# Editing a minibinder against an MmcQ/YjbR family protein

The target is an MmcQ/YjbR family DNA-binding protein from Actinomycetes.

Target sequence: MTPEQVREFALAMPEAVEQETWGHPTFRVRDRIFASTSADGVVAIIRASKEDQAELMAADPETYDPADYFGRYGWVRAQLASADPDEIRELVVEGWRRAAPKRLVARYDGTPARTPGR

Starting binder sequence: MTFEEVLKEKLKERGITDFEIIDSKVKKIKGRDVAAFKIIFPDDPDVPDFYMVVKDDNGEWHVDTRGDNEMIQSEEELNDALEYNYLYMISR

Backbone model:
């Protein structure tokens, strides 16, 4: 998969914005980072839990390892060359849920899955 | 400009203006003053954010958040976050 797909997944989230930080894209809600891609487009860094990080690494150790500093808090580094786009989409949604204000998460979770005729 | 004025100006540039500063500290990291601010938003007051403000050797101001209440729950974690962001911002 590509860093452009990560960007698309991140910017689909409510109130998500892209901000370049130190030469690479970061994706934020209320200025809190929930995902980023490396400057060379090789990896994504996604906000997650220690539990999810451990499960991902156990299931696919070629793709997932701890992020640098933030890995101690459960953030995961994903090798985009071997990553599954559907799995990355789910991780980006969960990262956004962890970063977003509670009212925004509640509205997102409380919205019907799809509105007929959209 | 004070650290607080820089914080407010930089967050305003990002469209972030409706917040309250509930705590602040200035620490020395590698001989440089670094400010840490704890802020809250009215629509999410139970989840504070921690912001770092530092001026680099080129005179540029850096303002960013690398932790929230989930990541920063002790003085030790605050110091670790400030040192990491200092190295990240100043390392060239």
């Amino acid at each position: 998969m590509t860093p452009e797909q990560v960007r698309e997944f991140a910017l689909a989230m409510p109130e998500a914005v892209e901000q370049e930080t130190w030469g690479h894209p970061t994706f934020r809600v209320r200025d809190r980072i929930f995902a980023s891609t490396s400057a060379d487009g090789v990896v994504a860094i996604i906000r997650a839990s220690k539990e999810d990080q451990a499960e991902l690494m156990a299931a696919d150790p070629e793709t997932y390892d701890p992020a640098d500093y933030f890995g101690r808090y459960g953030w995961v580094r994903a090798q985009l060359a071997s990553a599954d786009p559907d799995e990355i989409r789910e991780l980006v949604v969960e990262g956004w849920r962890r970063a977003a204000p509670k009212r925004l998460v509640a509205r997102y979770d409380g919205t019907p899955a799809r509105t007929p005729g959209r | 400009m004070t650290f607080e004025e820089v914080l407010k100006e930089k967050l305003k540039e990002r469209g972030i203006t409706d917040f309250e500063i509930i705590d602040s500290k200035v620490k020395k990291i590698k001989g440089r003053d670094v400010a840490a601010f704890k802020i809250i938003f009215p629509d999410d007051p139970d989840v504070p954010d921690f912001y770092m403000v530092v001026k680099d050797d080129n005179g540029e101001w850096h303002v960013d958040t690398r932790g929230d209440n989930e990541m920063i729950q002790s003085e030790e974690e605050l110091n670790d976050a400030l040192e990491y962001n200092y190295l990240y911002m100043i390392s060239r």

Every structure and outcome here is a computed prediction, and none comes from an assay.

1. In the F41D variant, the binder's predicted hold on the target is weaker than that of the starting design. Phe41, in a binder loop, lies against the target's Arg30, and aspartate replaces that contact with a salt bridge. A flat ring may suit this arginine better than a short acid, which has to shed water to pair with it. Phe41 stays.

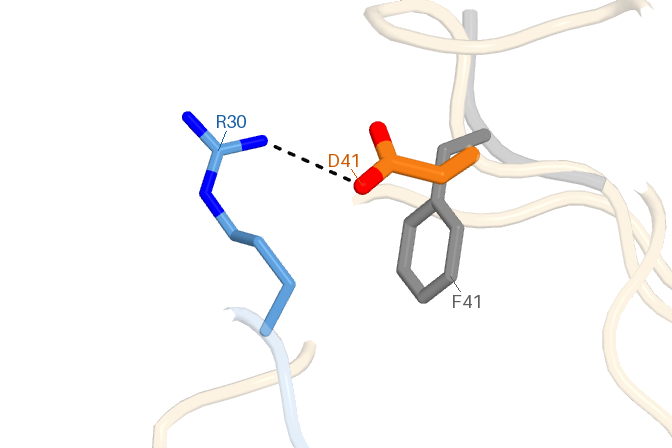
The F41D edit beside target Arg30, with the old side chain in gray, the new one in orange and the target in blue. Dashes in these pictures mark polar contacts in a single prediction; the discussion ignores those that don't recur across predictions.

2. If D64G is made, binding is expected to be far poorer. Asp64, on the binder's fourth strand, forms a salt bridge with the target's Arg28. Glycine removes the charge and tends to loosen a strand, and either effect could contribute. The variant cannot be placed reliably on the target, so its contacts are unknown, and it is dropped.

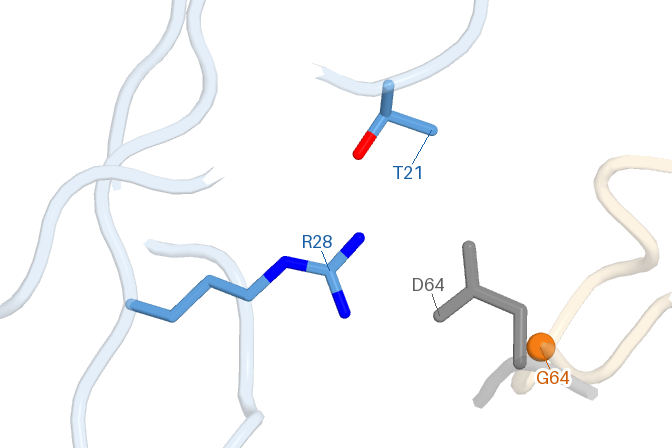
The D64G variant laid onto the earlier design's pose, with target Thr21 and Arg28.

3. Introducing Y84D into the binder lowers its predicted affinity. Tyr84, on the binder's second helix, rests against the target's Tyr69 and Phe70. Aspartate still touches both and adds a salt bridge to target Arg72 and a hydrogen bond to target Tyr73. The binder shifts, bringing its Asn85, Leu87 and Tyr88 onto this aromatic patch, while its Ala81 loses a backbone hydrogen bond to Tyr69. The added contacts apparently do not make up for the ring, and Tyr84 is kept.

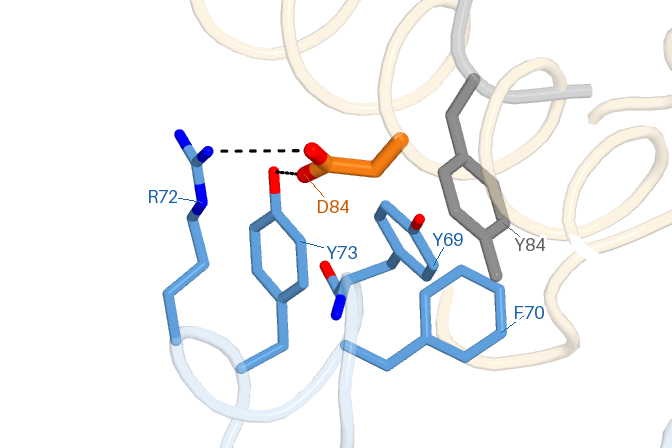
The Y84D edit with target Tyr69, Phe70, Arg72 and Tyr73.

4. When D64S is introduced into the best design so far, still the starting sequence, modelled binding declines sharply. Serine is polar and less flexible than glycine, but it cannot form a salt bridge with the target's Arg28. No trustworthy binding arrangement emerges, which suggests that a small polar group is no substitute for the acid. Asp64 remains.

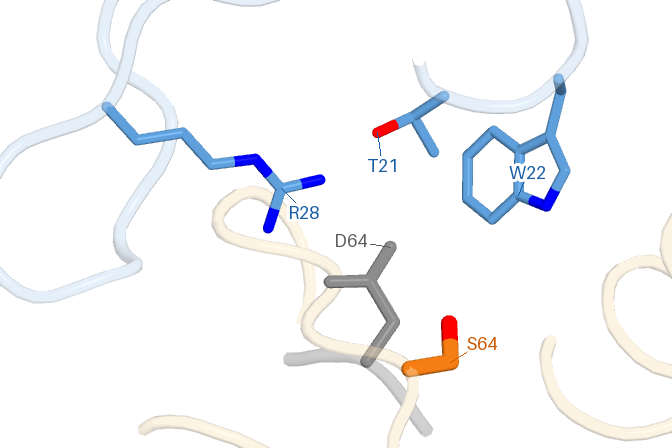
The D64S edit with target Thr21, Trp22 and Arg28.

5. In the Y84M variant, the computed hold on the target is weaker. Methionine keeps the contact with target Tyr69 but not the one with Phe70. Elsewhere, binder Met52 meets target Trp22, and binder Ala81 again loses its backbone hydrogen bond to Tyr69. A flexible chain may seat the helix less well than a rigid ring, and the edit is set aside.

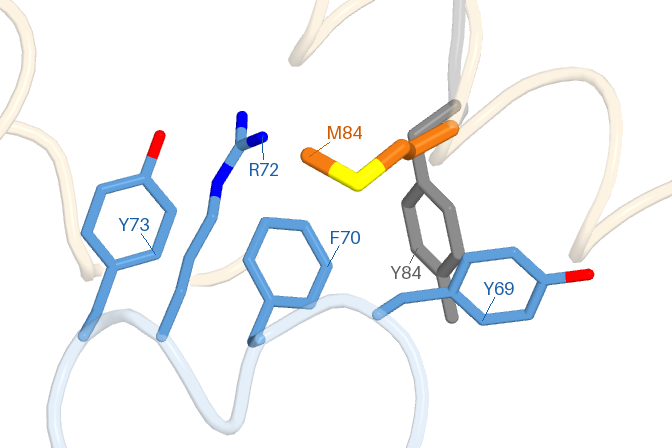
The Y84M edit with target Tyr69, Phe70, Arg72 and Tyr73.

6. If D64L is made, binding is predicted to be much poorer. Leucine offers hydrophobic bulk but nothing to pair with the target's Arg28, and the binder's placement is once more uncertain. Glycine, serine and leucine differ widely, yet all lack a negative charge, so the missing carboxylate is the simplest shared explanation. Asp64 is retained.

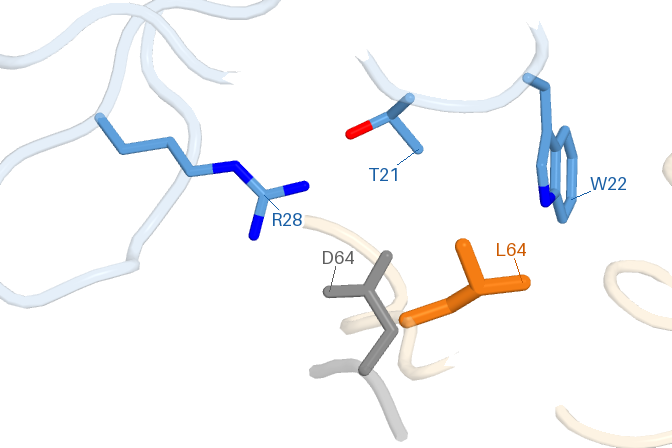
The D64L edit with target Thr21, Trp22 and Arg28.

7. Introducing M71I keeps the binder's predicted affinity about where it was. Met71, in a binder loop, nestles among the target's Phe70, Tyr73 and Trp75. The shorter, branched isoleucine reaches Phe70 and Tyr73 but not Trp75, and binder Tyr84 loses touch with Phe70. This aromatic cluster seems to accept either hydrophobic shape. With no gain, Met71 stays.

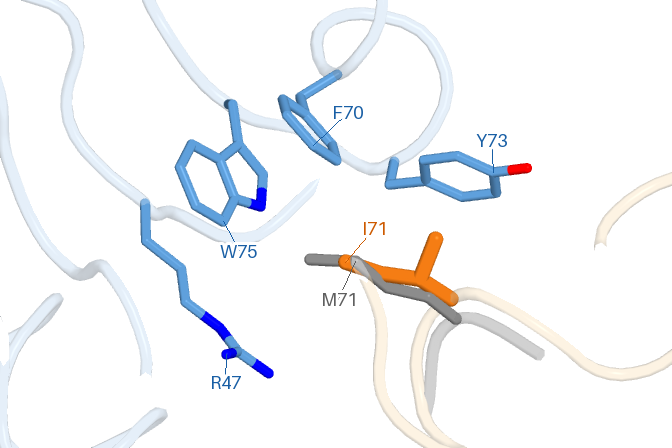
The M71I edit with target Arg47, Phe70, Tyr73 and Trp75.

8. When D44E is introduced, predicted binding improves. Asp44, in a binder loop, forms a salt bridge with the target's Arg32 and leans on Pro101. Glutamate preserves both contacts and adds a hydrogen bond to the backbone of target Lys102, plausibly because its extra methylene carries the same charge farther. Binder Asp80 also comes against target Tyr69, while binder Tyr84 leaves Phe70. The D44E variant becomes the best design so far.

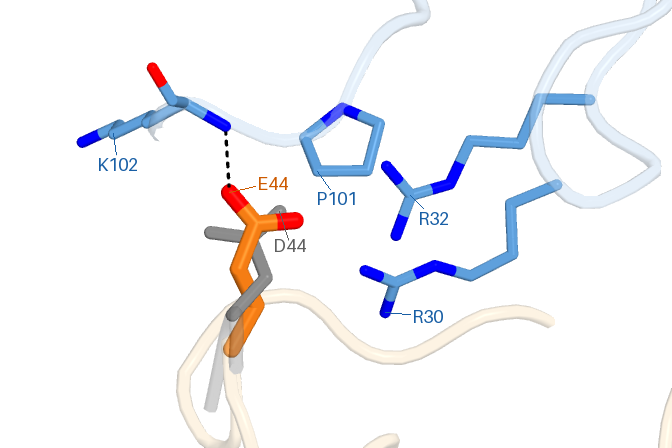
The D44E edit with target Arg30, Arg32, Pro101 and Lys102.

9. In the D68S variant, the modelled hold on the target is essentially unchanged. Asp68, on the binder's fourth strand, forms a salt bridge with the target's Arg47, which serine only grazes. Unlike the acid at position 64, this one seems dispensable, so the presence of a salt bridge says little about its worth. The edit is not carried forward.

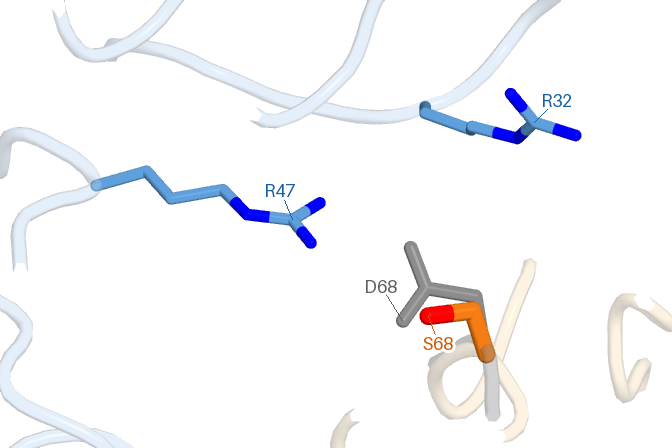
The D68S edit with target Arg32 and Arg47.

10. If R14W is made, binding is expected to be far poorer. Arg14, on the binder's first helix, forms a salt bridge with the target's Asp31, although it also lies near the positive charge of target Arg28. Tryptophan removes attraction and repulsion alike and adds a bulky ring. The variant has no dependable docked structure, so it is only an inference that the pairing with Asp31 matters more. Arg14 stays.

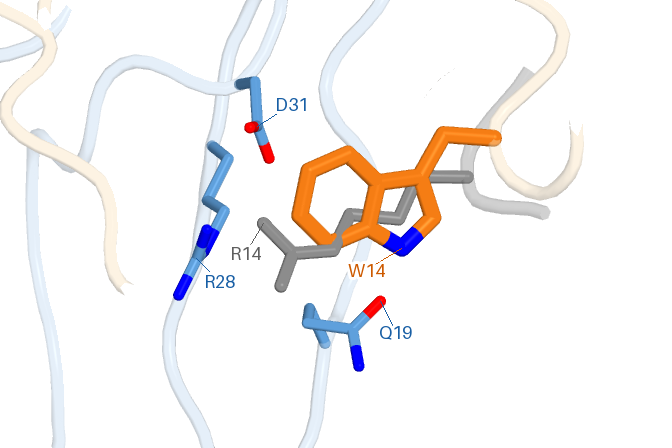
The R14W variant laid onto the earlier design's pose, with target Gln19, Arg28 and Asp31.

11. Introducing Y84E lowers the binder's computed affinity. Glutamate gives up tyrosine's contact with target Tyr69 for a salt bridge with Arg72, and the binder shifts. Its Met71 loses contact with target Phe70 and a backbone hydrogen bond to Tyr73, and its Asp80 parts from Tyr69. As with aspartate here, the new charge pair seems a poor trade for the ring, and the edit is dropped.

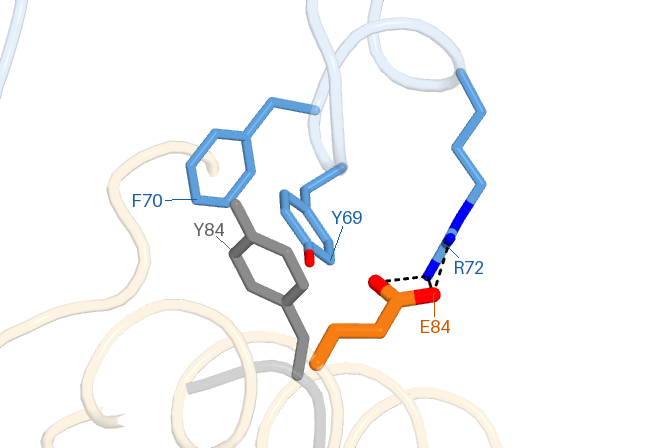
The Y84E edit with target Tyr69, Phe70 and Arg72.

12. When T65W is introduced into the best design so far, predicted binding improves. Thr65, on the binder's fourth strand, only brushes the target's Asp31. Tryptophan spreads across target Arg32, Ile33 and Trp75, and its broad ring probably covers surface that threonine is too small to reach. Next door, binder Asp64 gains a hydrogen bond to target Trp22 and no longer sits close to the like charge of Asp31. The design now carries D44E/T65W.

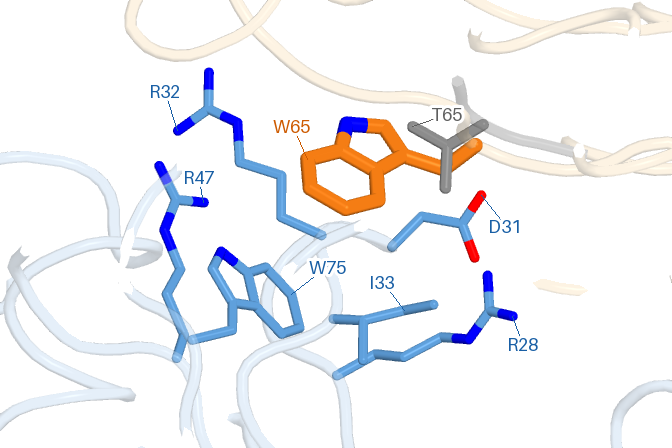
The T65W edit with target Arg28, Asp31, Arg32, Ile33, Arg47 and Trp75.

13. In the E44L variant, the predicted hold on the target is much weaker. Binder Glu44 by now forms salt bridges with target Arg30 and Arg32, besides touching Pro101 and bonding to the Lys102 backbone. Leucine keeps only the Pro101 contact. Binder Phe41 also leaves Arg30, and binder Met71 and Ala81 lose their backbone hydrogen bonds to the target. This basic patch appears to need an acid, and Glu44 is kept.

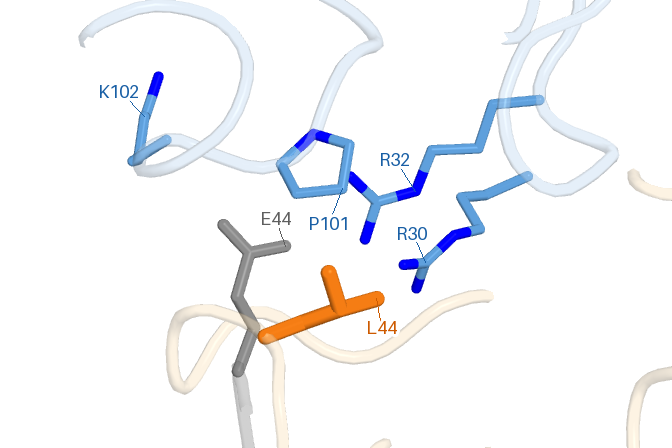
The E44L edit with target Arg30, Arg32, Pro101 and Lys102.

14. If W65K is made, binding is predicted to be poorer. Lysine loses tryptophan's packing against the target's Arg32, Ile33 and Trp75 and puts a positive charge near Arg32. Binder Asp49 also stops resting against that arginine. Lost surface and repulsion may both contribute, and this step cannot separate them. Trp65 remains.

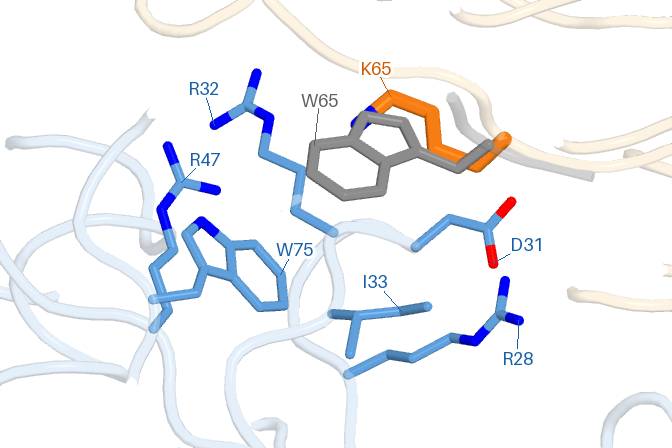
The W65K edit with target Arg28, Asp31, Arg32, Ile33, Arg47 and Trp75.

15. Introducing Y84L lowers the binder's modelled affinity. Leucine still touches target Tyr69, and binder Arg66 gains contact with Phe70, but the backbone hydrogen bonds from binder Met71 to target Tyr73 and from binder Ala81 to Tyr69 disappear. Acidic and nonaromatic hydrophobic replacements alike fall short, which suggests that tyrosine's shape helps position this part of the binder. Tyr84 stays.

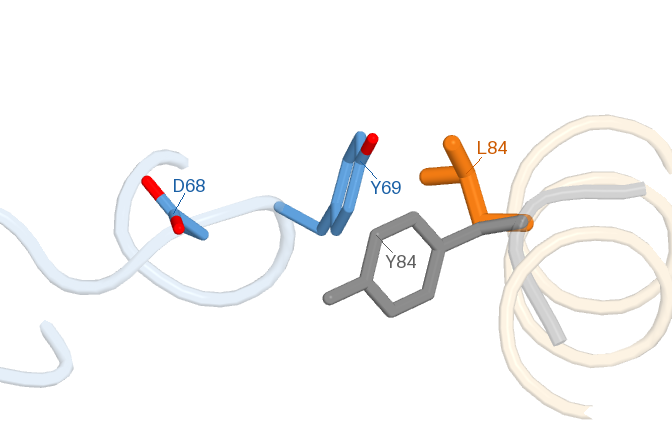
The Y84L edit with the target's Asp68 and Tyr69.

16. When R14F is introduced, computed binding declines steeply. In the best design so far, binder Arg14 lies against target Gln19 and pairs with Asp31, still close to Arg28. Phenylalanine cannot make that salt bridge, and the resulting complex is too uncertain to interpret. Together with the tryptophan result, this points to a need for arginine's charge or its slender reach, and Arg14 is retained.

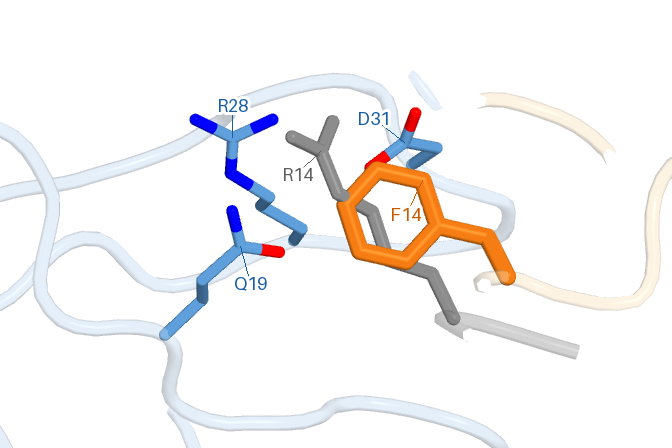
The R14F edit with target Gln19, Arg28 and Asp31.

17. In the Y88R variant, the predicted hold on the target is about the same. Tyr88, on the binder's second helix, sits against target Trp22 and forms a hydrogen bond with His24, whereas arginine finds no lasting partner. The contacts do not explain why this loss costs so little. The edit brings no benefit and is left out.

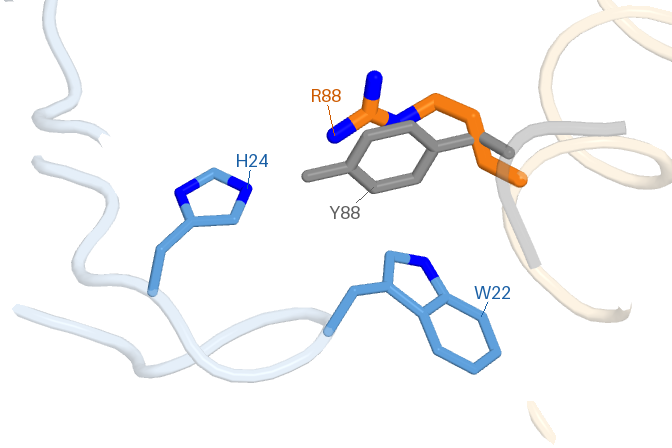
The Y88R edit with target Trp22 and His24.

18. If D43K is made, binding is expected to be better. Asp43, in a binder loop, forms a salt bridge with the target's Arg30, while lysine makes no consistent contact with the target. Around it, binder Glu44 trades target Arg32 and the Lys102 backbone for a salt bridge with Arg103. Arg32 gains a salt bridge from binder Asp46 and a backbone hydrogen bond from binder Val47. Farther away, binder Met71 loses its backbone hydrogen bond to Tyr73. The benefit is probably indirect, arising from the way the loop's remaining acids are shared among the arginines. The edit is kept.

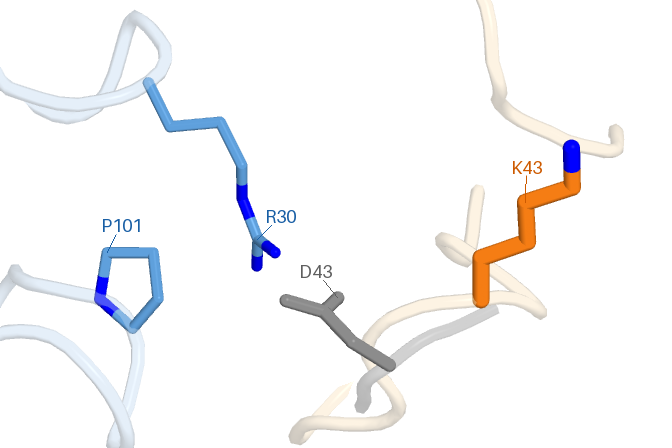
The D43K edit with target Arg30 and Pro101.

The best design overall carries D43K/D44E/T65W. It ranks far above the starting design in predicted binding, and its interface is modelled with confidence.

Final sequence: MTFEEVLKEKLKERGITDFEIIDSKVKKIKGRDVAAFKIIFPKEPDVPDFYMVVKDDNGEWHVDWRGDNEMIQSEEELNDALEYNYLYMISR

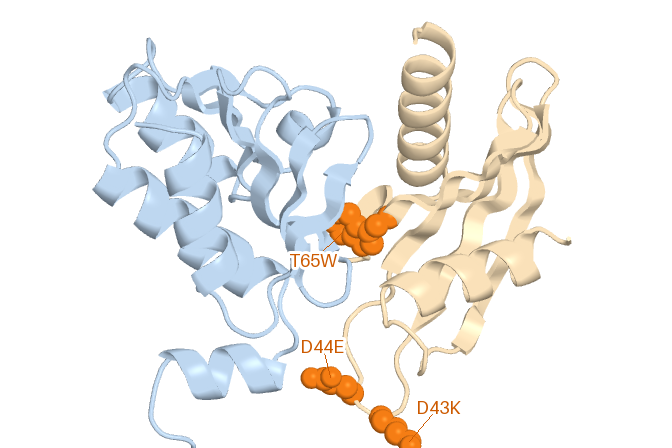
The whole final complex, with the target in pale blue, the binder in pale orange and the side chains of D43K/D44E/T65W as orange spheres.

Against this target, the predictions favor well-placed acids facing the basic surface formed by Arg30, Arg32 and Arg103. Binder Glu44, Asp46 and Asp49 fill that role, and at position 44 glutamate is preferred to aspartate and strongly preferred to leucine. More negative charge is not always better, since phenylalanine outranks aspartate at position 41 and lysine outranks it at 43. The predictions also strongly favor keeping binder Arg14, opposite target Asp31, and binder Asp64. The latter pairs with target Arg28 in the starting design, where its replacements are tested, although it is not among the final design's contacts.

On the target's aromatic surfaces, the predictions favor large, mostly nonpolar side chains. These are tryptophan at binder position 65 over target Arg32, Ile33 and Trp75, tyrosine at 84 against target Tyr69, and methionine or isoleucine at 71 beside target Phe70 and Tyr73. Binder positions 68 and 88 appear more forgiving, each tolerating the one replacement tried. The edits to avoid are those that remove the acid at 44 or 64, put an aromatic ring at 14, place lysine at 65, or exchange the ring at 41 or 84 for a salt bridge.